# Editing an antibody Fv against sulfur carrier protein ThiS

The target was ThiS from Betaproteobacteria: MTPPPPEATVHFNDHPLPCPEGLTLAALLEQQGVNPARVATALNARFVPREARAQTPLRAGDVVVTFEAIVGG

The starting Fv, numbered sequentially along each chain (H: heavy, L: light, target residues unprefixed), was: VH: EVQLVQSGAEVKKPGSSVKVSCKASGYSFSGSAISWVRQAPGQGLEWMGEILVKYDLIYYAQKFQGRVTITADESTSTAYMELSSLRSEDTAVYYCARHDVFGPSPLYWGQGTLVTVSS VL: NFMLTQPHSVSESPGKTVTISCTRSSGNIENAGVQWYQQRPGSAPTTVIYRNKNRASGVPDRFSGSIDSSSNSASLTISGLKTEDEADYYCQSFDLDTPRAVFGGGTKLTVL

Co-folded model of the target and the binder:
């Protein structure tokens, strides 16, 4: 009996989240309620411009960090 | 409360390197973004780069790409900026500055480190 | 790429009000955020305003920040002007696509 496959996840600001097939960076931000106009994003230590987010697929094990320029409310 | 204490002034020859330290206290170092900013005599502020400590995520101004290395040591709560291949135009006061990556906070500035590059 | 444009100098009498402008050439200034720094001669900068309009701890309420979305600009307003307010003032904003901080050229405030 083979062990079950590990659950496909991405890390979003240190929070593990499900990584279903076809998940994009833009969709992840929408699902997490992030205002996409107010953040920068990095995928695996590489910054991704806002206009490229919809064409940036995520894979299991990916690390996403949002970075806000010195944010006050 | 929040303090950033930088290493002392340096006099360097052209072509050498300088490494400036920035020791932080009074807050969680891992949740910090540490920026490096310089100011040449009589001139304005020029951003050099930043490190998000927790993620070891580092980005540099294009002007300094290839000459600047920014690092952090969580065990000593100290950030470092190393500038190589020094030229006379690198003479400036070098500042570190800290803000909270995820929460609202003002930028807190170190006292500055004068680096003089002369032959 | 963008620039932040500030006047080179402003002056005003004690007790009066001065406004220092900071205009961003492209990209939404309100979303990217604007910080304001004060630098007295021979001293490190200190934060006056962060994230458009929040005063840093210890900054008097006569300092205020604002955004004019229609002109894509920020303003630092100092009312009840005092001689100790004489300093250089820098605005700063952020590029969210190729992250980097950008400073304005600075404004010298003279209190006459």
């Amino acid at each position: 009996m083979t062990p079950p496959p590990p659950e496909a996840t991405v890390h979003f600001n240190d929070h593990p989240l499900p990584c279903p097939e076809g998940l994009t960076l833009a969709a992840l931000l929408e699902q997490q309620g992030v205002n996409p106009a107010r953040v920068a994003t990095a995928l695996n230590a590489r910054f991704v411009p806002r206009e490229a987010r919809a064409q940036t697929p995520l894979r299991a094990g990916d690390v996403v960090v949002t970075f806000e320029a010195i944010v006050g409310g | 409360e929040v303090q950033l204490v930088q290493s002392g002034a340096e006099v360097k020859k052209p072509g050498s390197s300088v490494k400036v330290s920035c020791k932080a206290s009074g807050y969680s170092f891992s949740g910090s973004a540490i920026s490096w900013v310089r100011q040449a005599p009589g001139q304005g502020l020029e951003w050099m780069g930043e490190i998000l400590v927790k993620y070891d995520l580092i980005y540099y101004a294009q002007k300094f790409q290839g000459r600047v290395t920014i690092t952090a040591d969580e065990s000593t709560s100290t950030a470092y900026m190393e500038l190589s291949s020094l030229r006379s135009e690198d003479t400036a006061v070098y500042y570190c500055a800290r803000h909270d990556v995820f929460g609202p906070s003002p930028l807190y500035w170190g006292q500055g480190t004068l680096v003089t590059v002369s032959s | 790429n963008f620039m932040l444009t500030q006047p080179h100098s402003v002056s005003e009498s004690p007790g009066k009000t001065v406004t220092i402008s900071c205009t961003r050439s492209s990209g939404n200034i309100e979303n990217a955020g604007v910080q304001w720094y004060q630098q007295r001669p021979g001293s490190a900068p200190t934060t006056v305003i962060y994230r458009n309009k929040n005063r840093a701890s210890g900054v008097p309420d006569r300092f205020s920040g604002s955004i004019d979305s229609s002109s894509n600009s920020a303003s630092l307003t100092i009312s009840g002007l005092k001689t100790e307010d004489e300093a250089d003032y820098y605005c700063q904003s952020f590029d969210l696509d190729t992250p980097r901080a950008v400073f304005g050229g600075g404004t010298k405030l003279t209190v006459l």

Every structure and binding outcome here was computed by a predictive model, and none was measured in an assay.

## The CDR3 loops and CDR-L2

Round 1 made L:Q92F in CDR-L3, where the glutamine had no consistent contact with ThiS. The variant ranked far lower than the starting design, which remained the incumbent. It could not be placed reliably on the target. Possibly the bulky ring disturbed the antibody's own packing, but no contact explained the result.

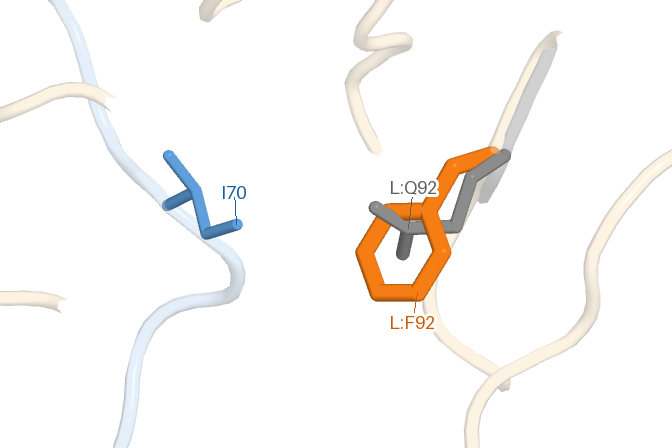
L:Q92F laid onto the incumbent's pose near I70, with the old side chain gray, the new one orange and target residues blue. Each close-up shows one of several predicted models, with close polar atoms joined by dashes; the discussion ignores those that don't recur across predictions.

Round 2 tried L:F94W, enlarging a CDR-L3 ring that rested on A69. This was a large predicted loss. No dependable pose emerged, and the indole may have been too big for the space beside A69.

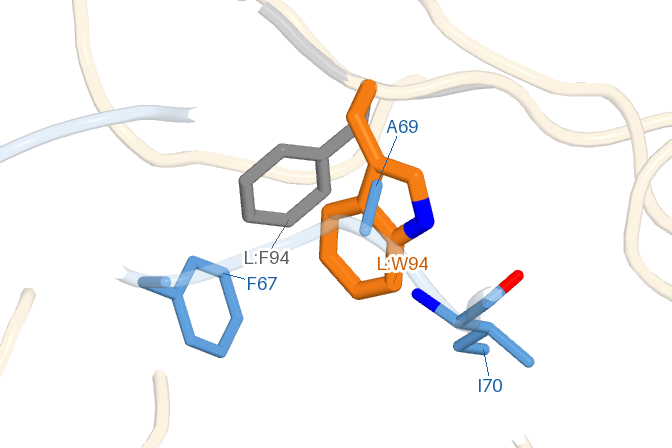
L:F94W overlaid on the incumbent's pose, with F67, A69 and I70.

In round 3, H:L107A shortened a CDR-H3 leucine that only grazed I70. The result was a much poorer predicted binder, with no clear placement on ThiS. With so little direct contact to lose, the leucine probably mattered more as support for its loop.

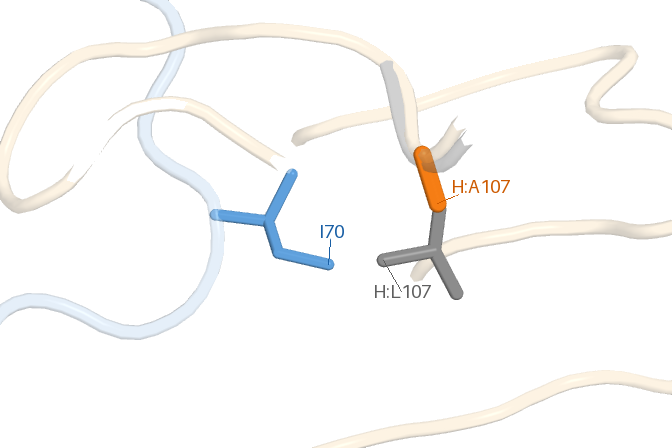
H:L107A overlaid on the incumbent's pose beside I70.

Round 4 made L:P99S, replacing a CDR-L3 proline that lay against F47. The variant was predicted to bind worse, and its pose was uncertain. Serine is polar and more flexible, so it may have given up both loop shape and a nonpolar face for the aromatic ring.

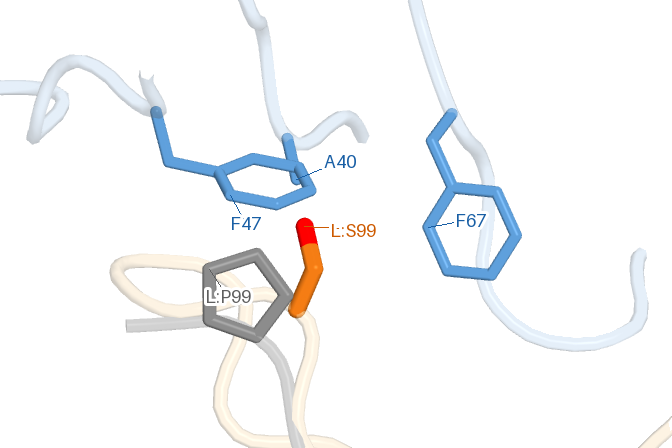
L:P99S superposed on the incumbent's pose, with A40, F47 and F67.

Round 5 brought L:L96F to a CDR-L3 leucine touching R38, V39 and A40. It ranked about level with the incumbent and was not kept. The ring retained those neighbors and reached R50, E68 and A69, while H:L57 picked up A42. Touching more of the target was evidently not enough.

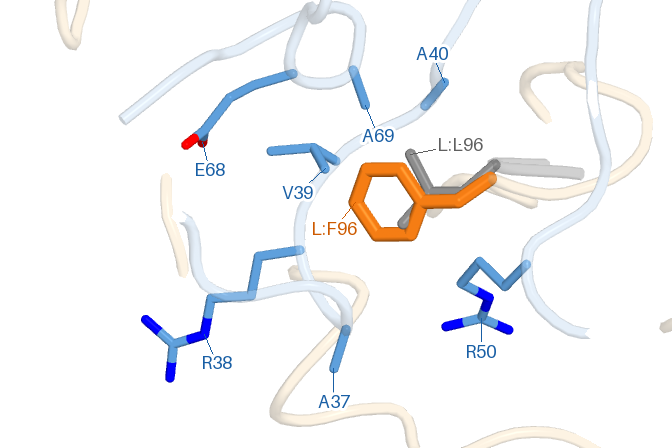
L:L96F among A37, R38, V39, A40, R50, E68 and A69.

Round 6 tested L:N54V in CDR-L2, at an asparagine with no lasting target contact. Predicted binding was far worse, and the complex had no trustworthy pose. A branched, nonpolar valine might suit the local backbone poorly, though the contacts offered no explanation.

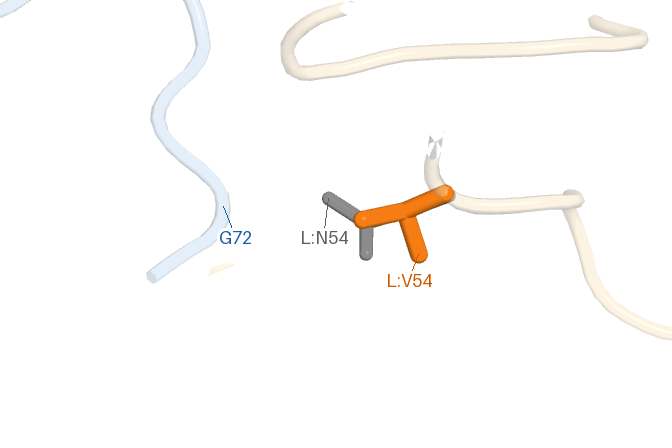
L:N54V superposed on the incumbent's pose near G72.

## CDR-H3 beside E68 and I70

In round 7, H:H99R replaced a CDR-H3 histidine that sat against I70. The variant was a better predicted binder and became the incumbent. The arginine only brushed E68, while elsewhere H:L57 gained packing with A42 and H:Y55 lost its packing with D14. A long, positive side chain near acidic E68 is plausibly favorable, but so light a contact did not fully account for the result.

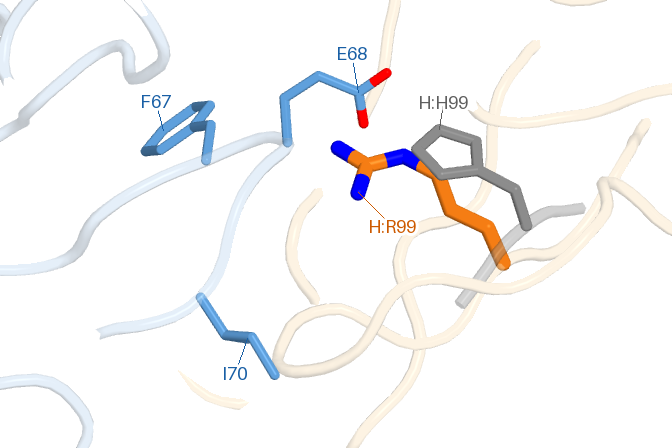
H:H99R with F67, E68 and I70.

## CDR-L3 around F47 and F67

Round 8, now with H:H99R in place, made L:T98Y at a threonine that just reached F47. It ranked lower. The tyrosine found no stable partner, the pose moved, and L:P99 lost the contact it had with F67 in the incumbent. The large ring may have unseated its neighbor without contributing anything itself.

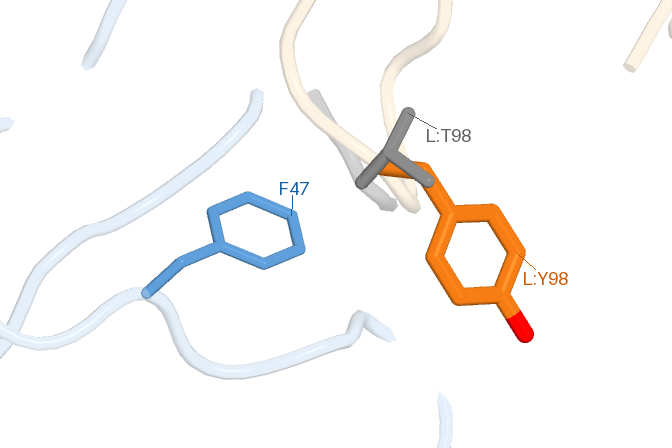
L:T98Y next to F47.

Round 9 tried L:P99V, where the proline touched both F47 and F67. The outcome was a predicted loss. Valine still met both rings, and H:Y55 gained a hydrogen bond to the D14 backbone as H:L57 reached V65. However, H:L57 and H:Y59 lost F47, and L:D97 lost P49. Together with the serine result, this suggested that proline's constrained backbone mattered beyond its nonpolar surface.

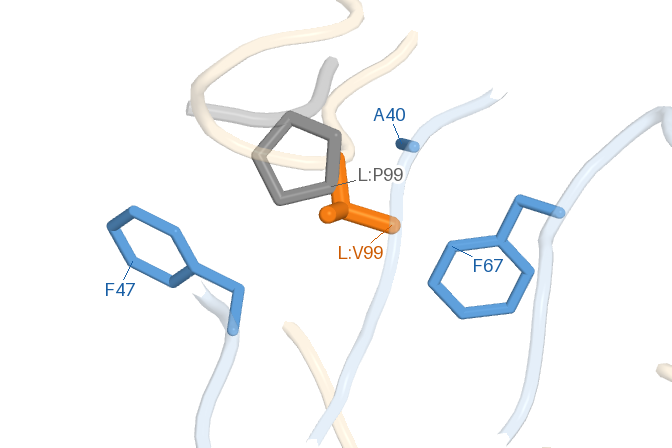
L:P99V with A40, F47 and F67.

In round 10, L:F94K replaced a phenylalanine that had no persistent target contact in this incumbent. The variant was predicted to bind worse. Lysine touched A69, but H:L57 came away from A42, H:Y59 from F67 and L:L96 from R38. A charge was probably unwelcome in this largely nonpolar spot.

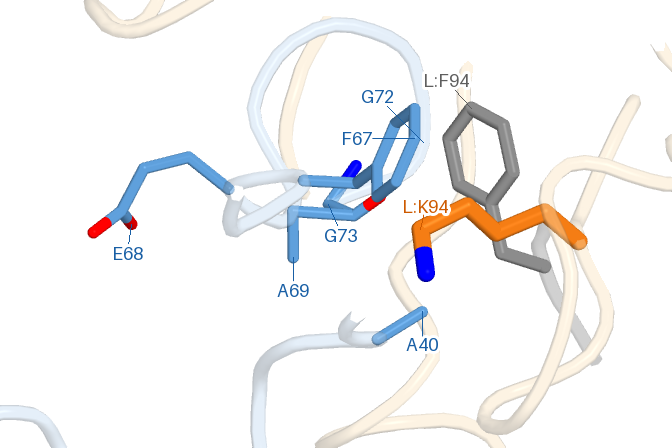
L:F94K with A40, F67, E68, A69, G72 and G73.

## The heavy chain around N13, D14 and T66

Round 11 made H:V101I, adding a carbon to a CDR-H3 valine that skimmed T66. Predicted binding was essentially unchanged, and the incumbent stayed. Isoleucine made only a glancing contact with F67, so the position seemed too peripheral for this small change to count.

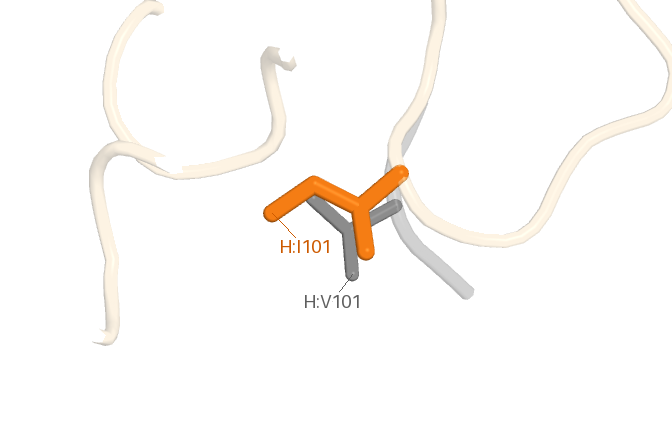
H:V101I, with no target residue near enough to be drawn.

Round 12 tested H:F102L next door, where the ring leaned on N13. The variant ranked about the same and was set aside. Leucine leaned on N13 too, suggesting that this contact did not require an aromatic ring.

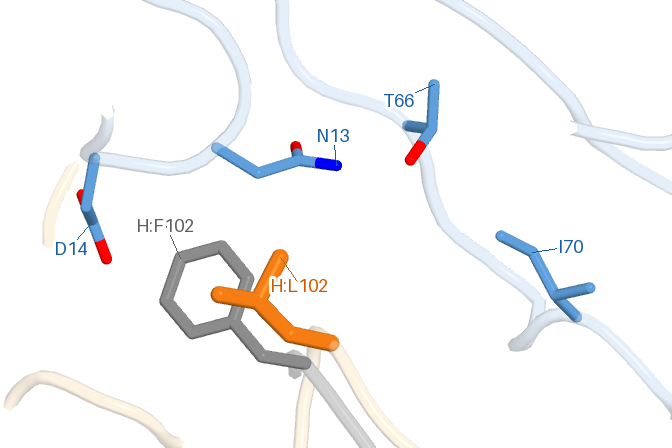
H:F102L with N13, D14, T66 and I70.

In round 13, H:Y55K replaced a CDR-H2 tyrosine that hydrogen-bonded to D14 and covered V63 and V65. It was a poorer predicted binder. Lysine formed a salt bridge with D14 and kept V65 but not V63. The pose changed, bringing H:L107 onto V71 and L:Q92 onto G72, while H:K54 stopped packing against D14. The new charge pair apparently could not replace a broad ring with a polar tip.

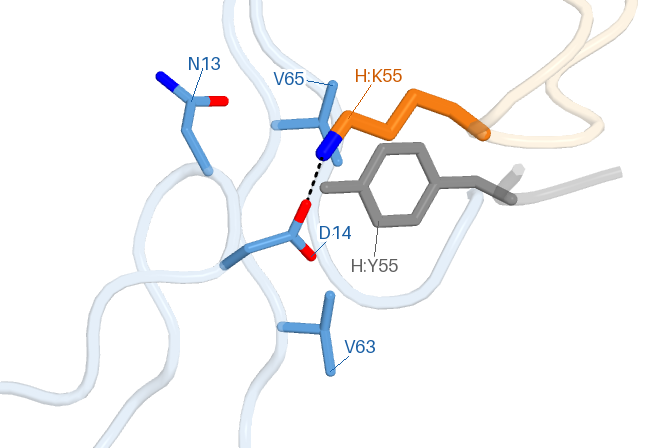
H:Y55K facing N13, D14, V63 and V65.

Round 14 put H:Y55L at the same tyrosine, with its contacts to D14, V63 and V65. This also ranked lower. Leucine held only V65, H:L57 lost A42, and H:Y59 lost F67. A new salt bridge from L:E30 to R38, and relief of the like-charge pairing of L:R51 with R38, did not compensate. Both replacements pointed to the value of tyrosine's combined reach and hydrogen bonding.

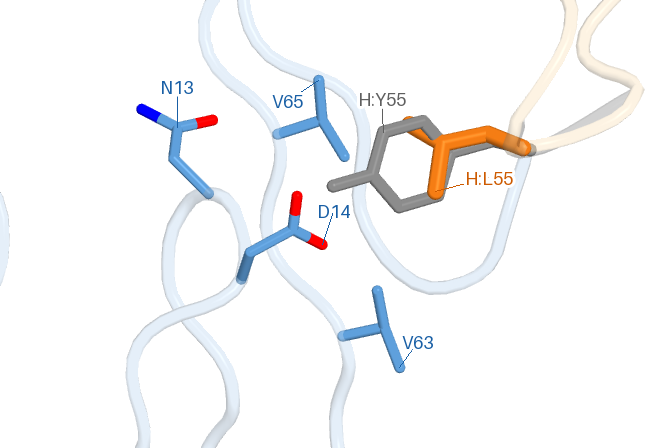
H:Y55L facing N13, D14, V63 and V65.

## The CDR3 loops along A40 and T66 to A69

Round 15 made L:F94L, at the phenylalanine that still lacked a regular target partner. It was a predicted draw and was not carried forward. Leucine touched A69, the pose shifted, and L:P99 gained A40. A medium-sized nonpolar residue seemed acceptable where tryptophan and lysine had not been.

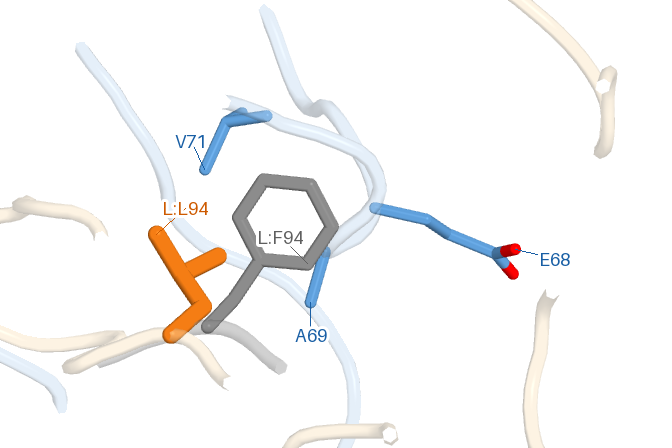
L:F94L with E68, A69 and V71.

In round 16, H:F102H changed the ring resting on N13. The variant ranked higher and became the incumbent, keeping H:H99R. Histidine retained N13 and added a hydrogen bond to the T66 backbone, while H:Y55 regained its packing with D14 and H:L57 reached V65. Since phenylalanine and leucine had been interchangeable, histidine's polarity was the likely advantage at this polar site.

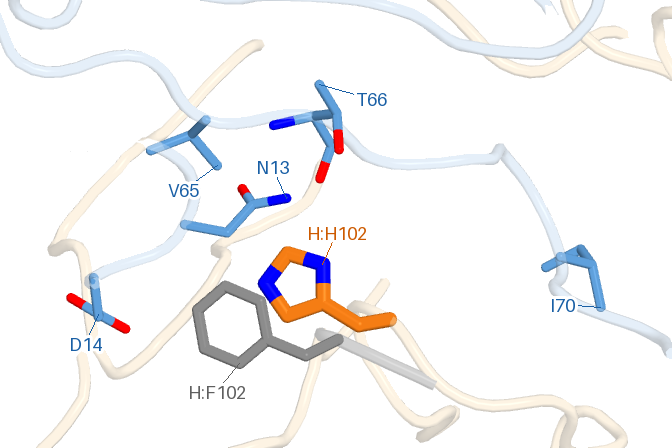
H:F102H with N13, D14, V65, T66 and I70.

Round 17 applied L:F94L to the new incumbent, in which the phenylalanine touched F67 and A69. Predicted binding again stayed about level, so phenylalanine remained. Leucine kept only A69, L:R51 came against R38, and H:L57 lost V65. The ring's contact with F67 appeared dispensable.

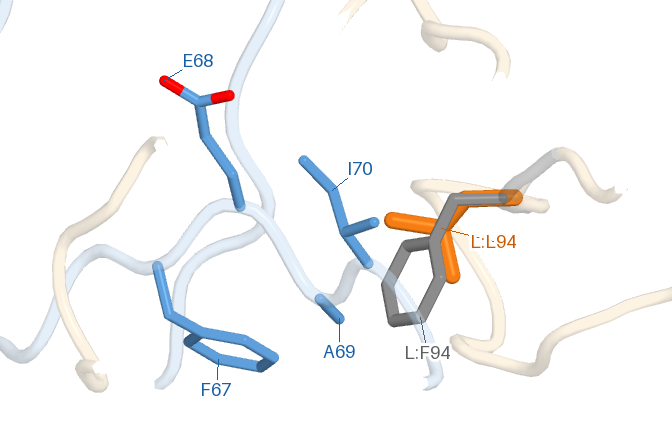
L:F94L with F67, E68, A69 and I70.

Round 18 made L:L96P, where the leucine lay across R38, V39, A40 and R50. This was a predicted gain, and the variant became the incumbent. Proline touched only A40 and R50, but L:F94 gained A40 and E68, and L:Y50 reached G73. The hydrogen bond from H:H102 to T66 disappeared, as did the contact of L:Q35 with I70. Because the bulkier phenylalanine had made no real difference here, proline probably helped by shaping CDR-L3.

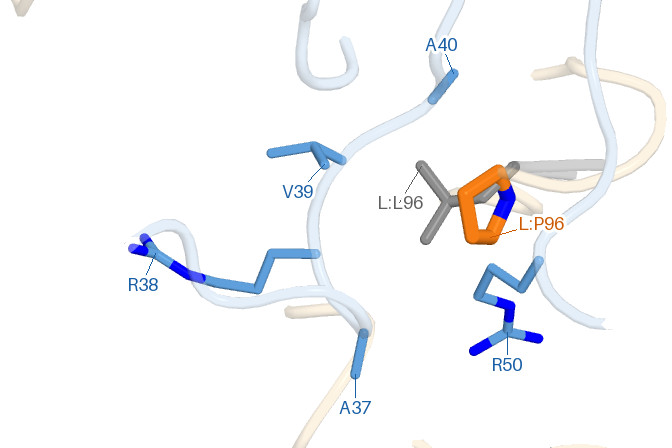
L:L96P with A37, R38, V39, A40 and R50.

## The whole interface

The best design combined H:H99R + H:F102H + L:L96P. It ranked far higher than the start, although its predicted interface was only moderately certain.

Its sequence was: VH: EVQLVQSGAEVKKPGSSVKVSCKASGYSFSGSAISWVRQAPGQGLEWMGEILVKYDLIYYAQKFQGRVTITADESTSTAYMELSSLRSEDTAVYYCARRDVHGPSPLYWGQGTLVTVSS VL: NFMLTQPHSVSESPGKTVTISCTRSSGNIENAGVQWYQQRPGSAPTTVIYRNKNRASGVPDRFSGSIDSSSNSASLTISGLKTEDEADYYCQSFDPDTPRAVFGGGTKLTVL

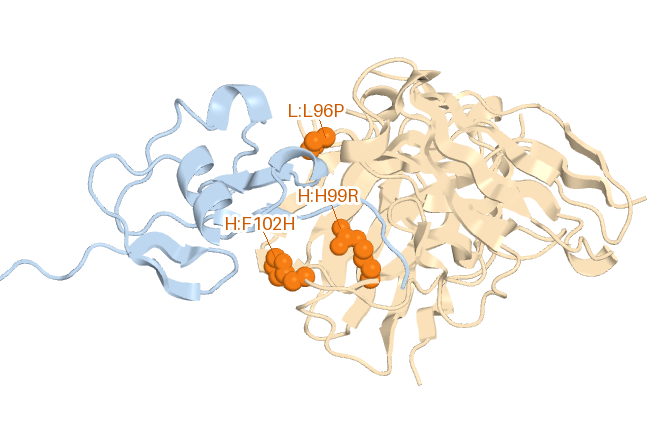
The final complex, with ThiS pale blue, the Fv pale orange and the side chains that differ from the start as orange spheres.

The predictions favored a binder that covered the nonpolar strand residues A40, A42, V65 and F67, along with F47. H:L52, H:L57 and H:Y59 supplied that cover from the heavy chain, and L:F94, L:P96 and L:P99 from the light. Proline was preferred at L:96 and L:99, while L:94 accepted phenylalanine or leucine.

Around that patch, the predictions favored polar partners: tyrosine at H:55 spanning D14 and V65, histidine at H:102 against N13, and arginine at H:99. In the final model, that arginine hydrogen-bonded to the backbones of E68 and A69 and lay against I70 and V71. H:S35 and H:W47 also met I70, while L:Y50 and the H:S105 backbone held the target's tail. Salt bridges joined H:K54 to D14, L:D97 to R50 and L:R51 to E68, though no edit tested them.

The predictions disfavored tryptophan or lysine at L:94, a large ring at L:98, and the replacements tried for H:Y55 and L:P99. They also argued for caution at L:Q92, L:N54 and H:L107, where residues with little or no target contact were each replaced at a large predicted cost.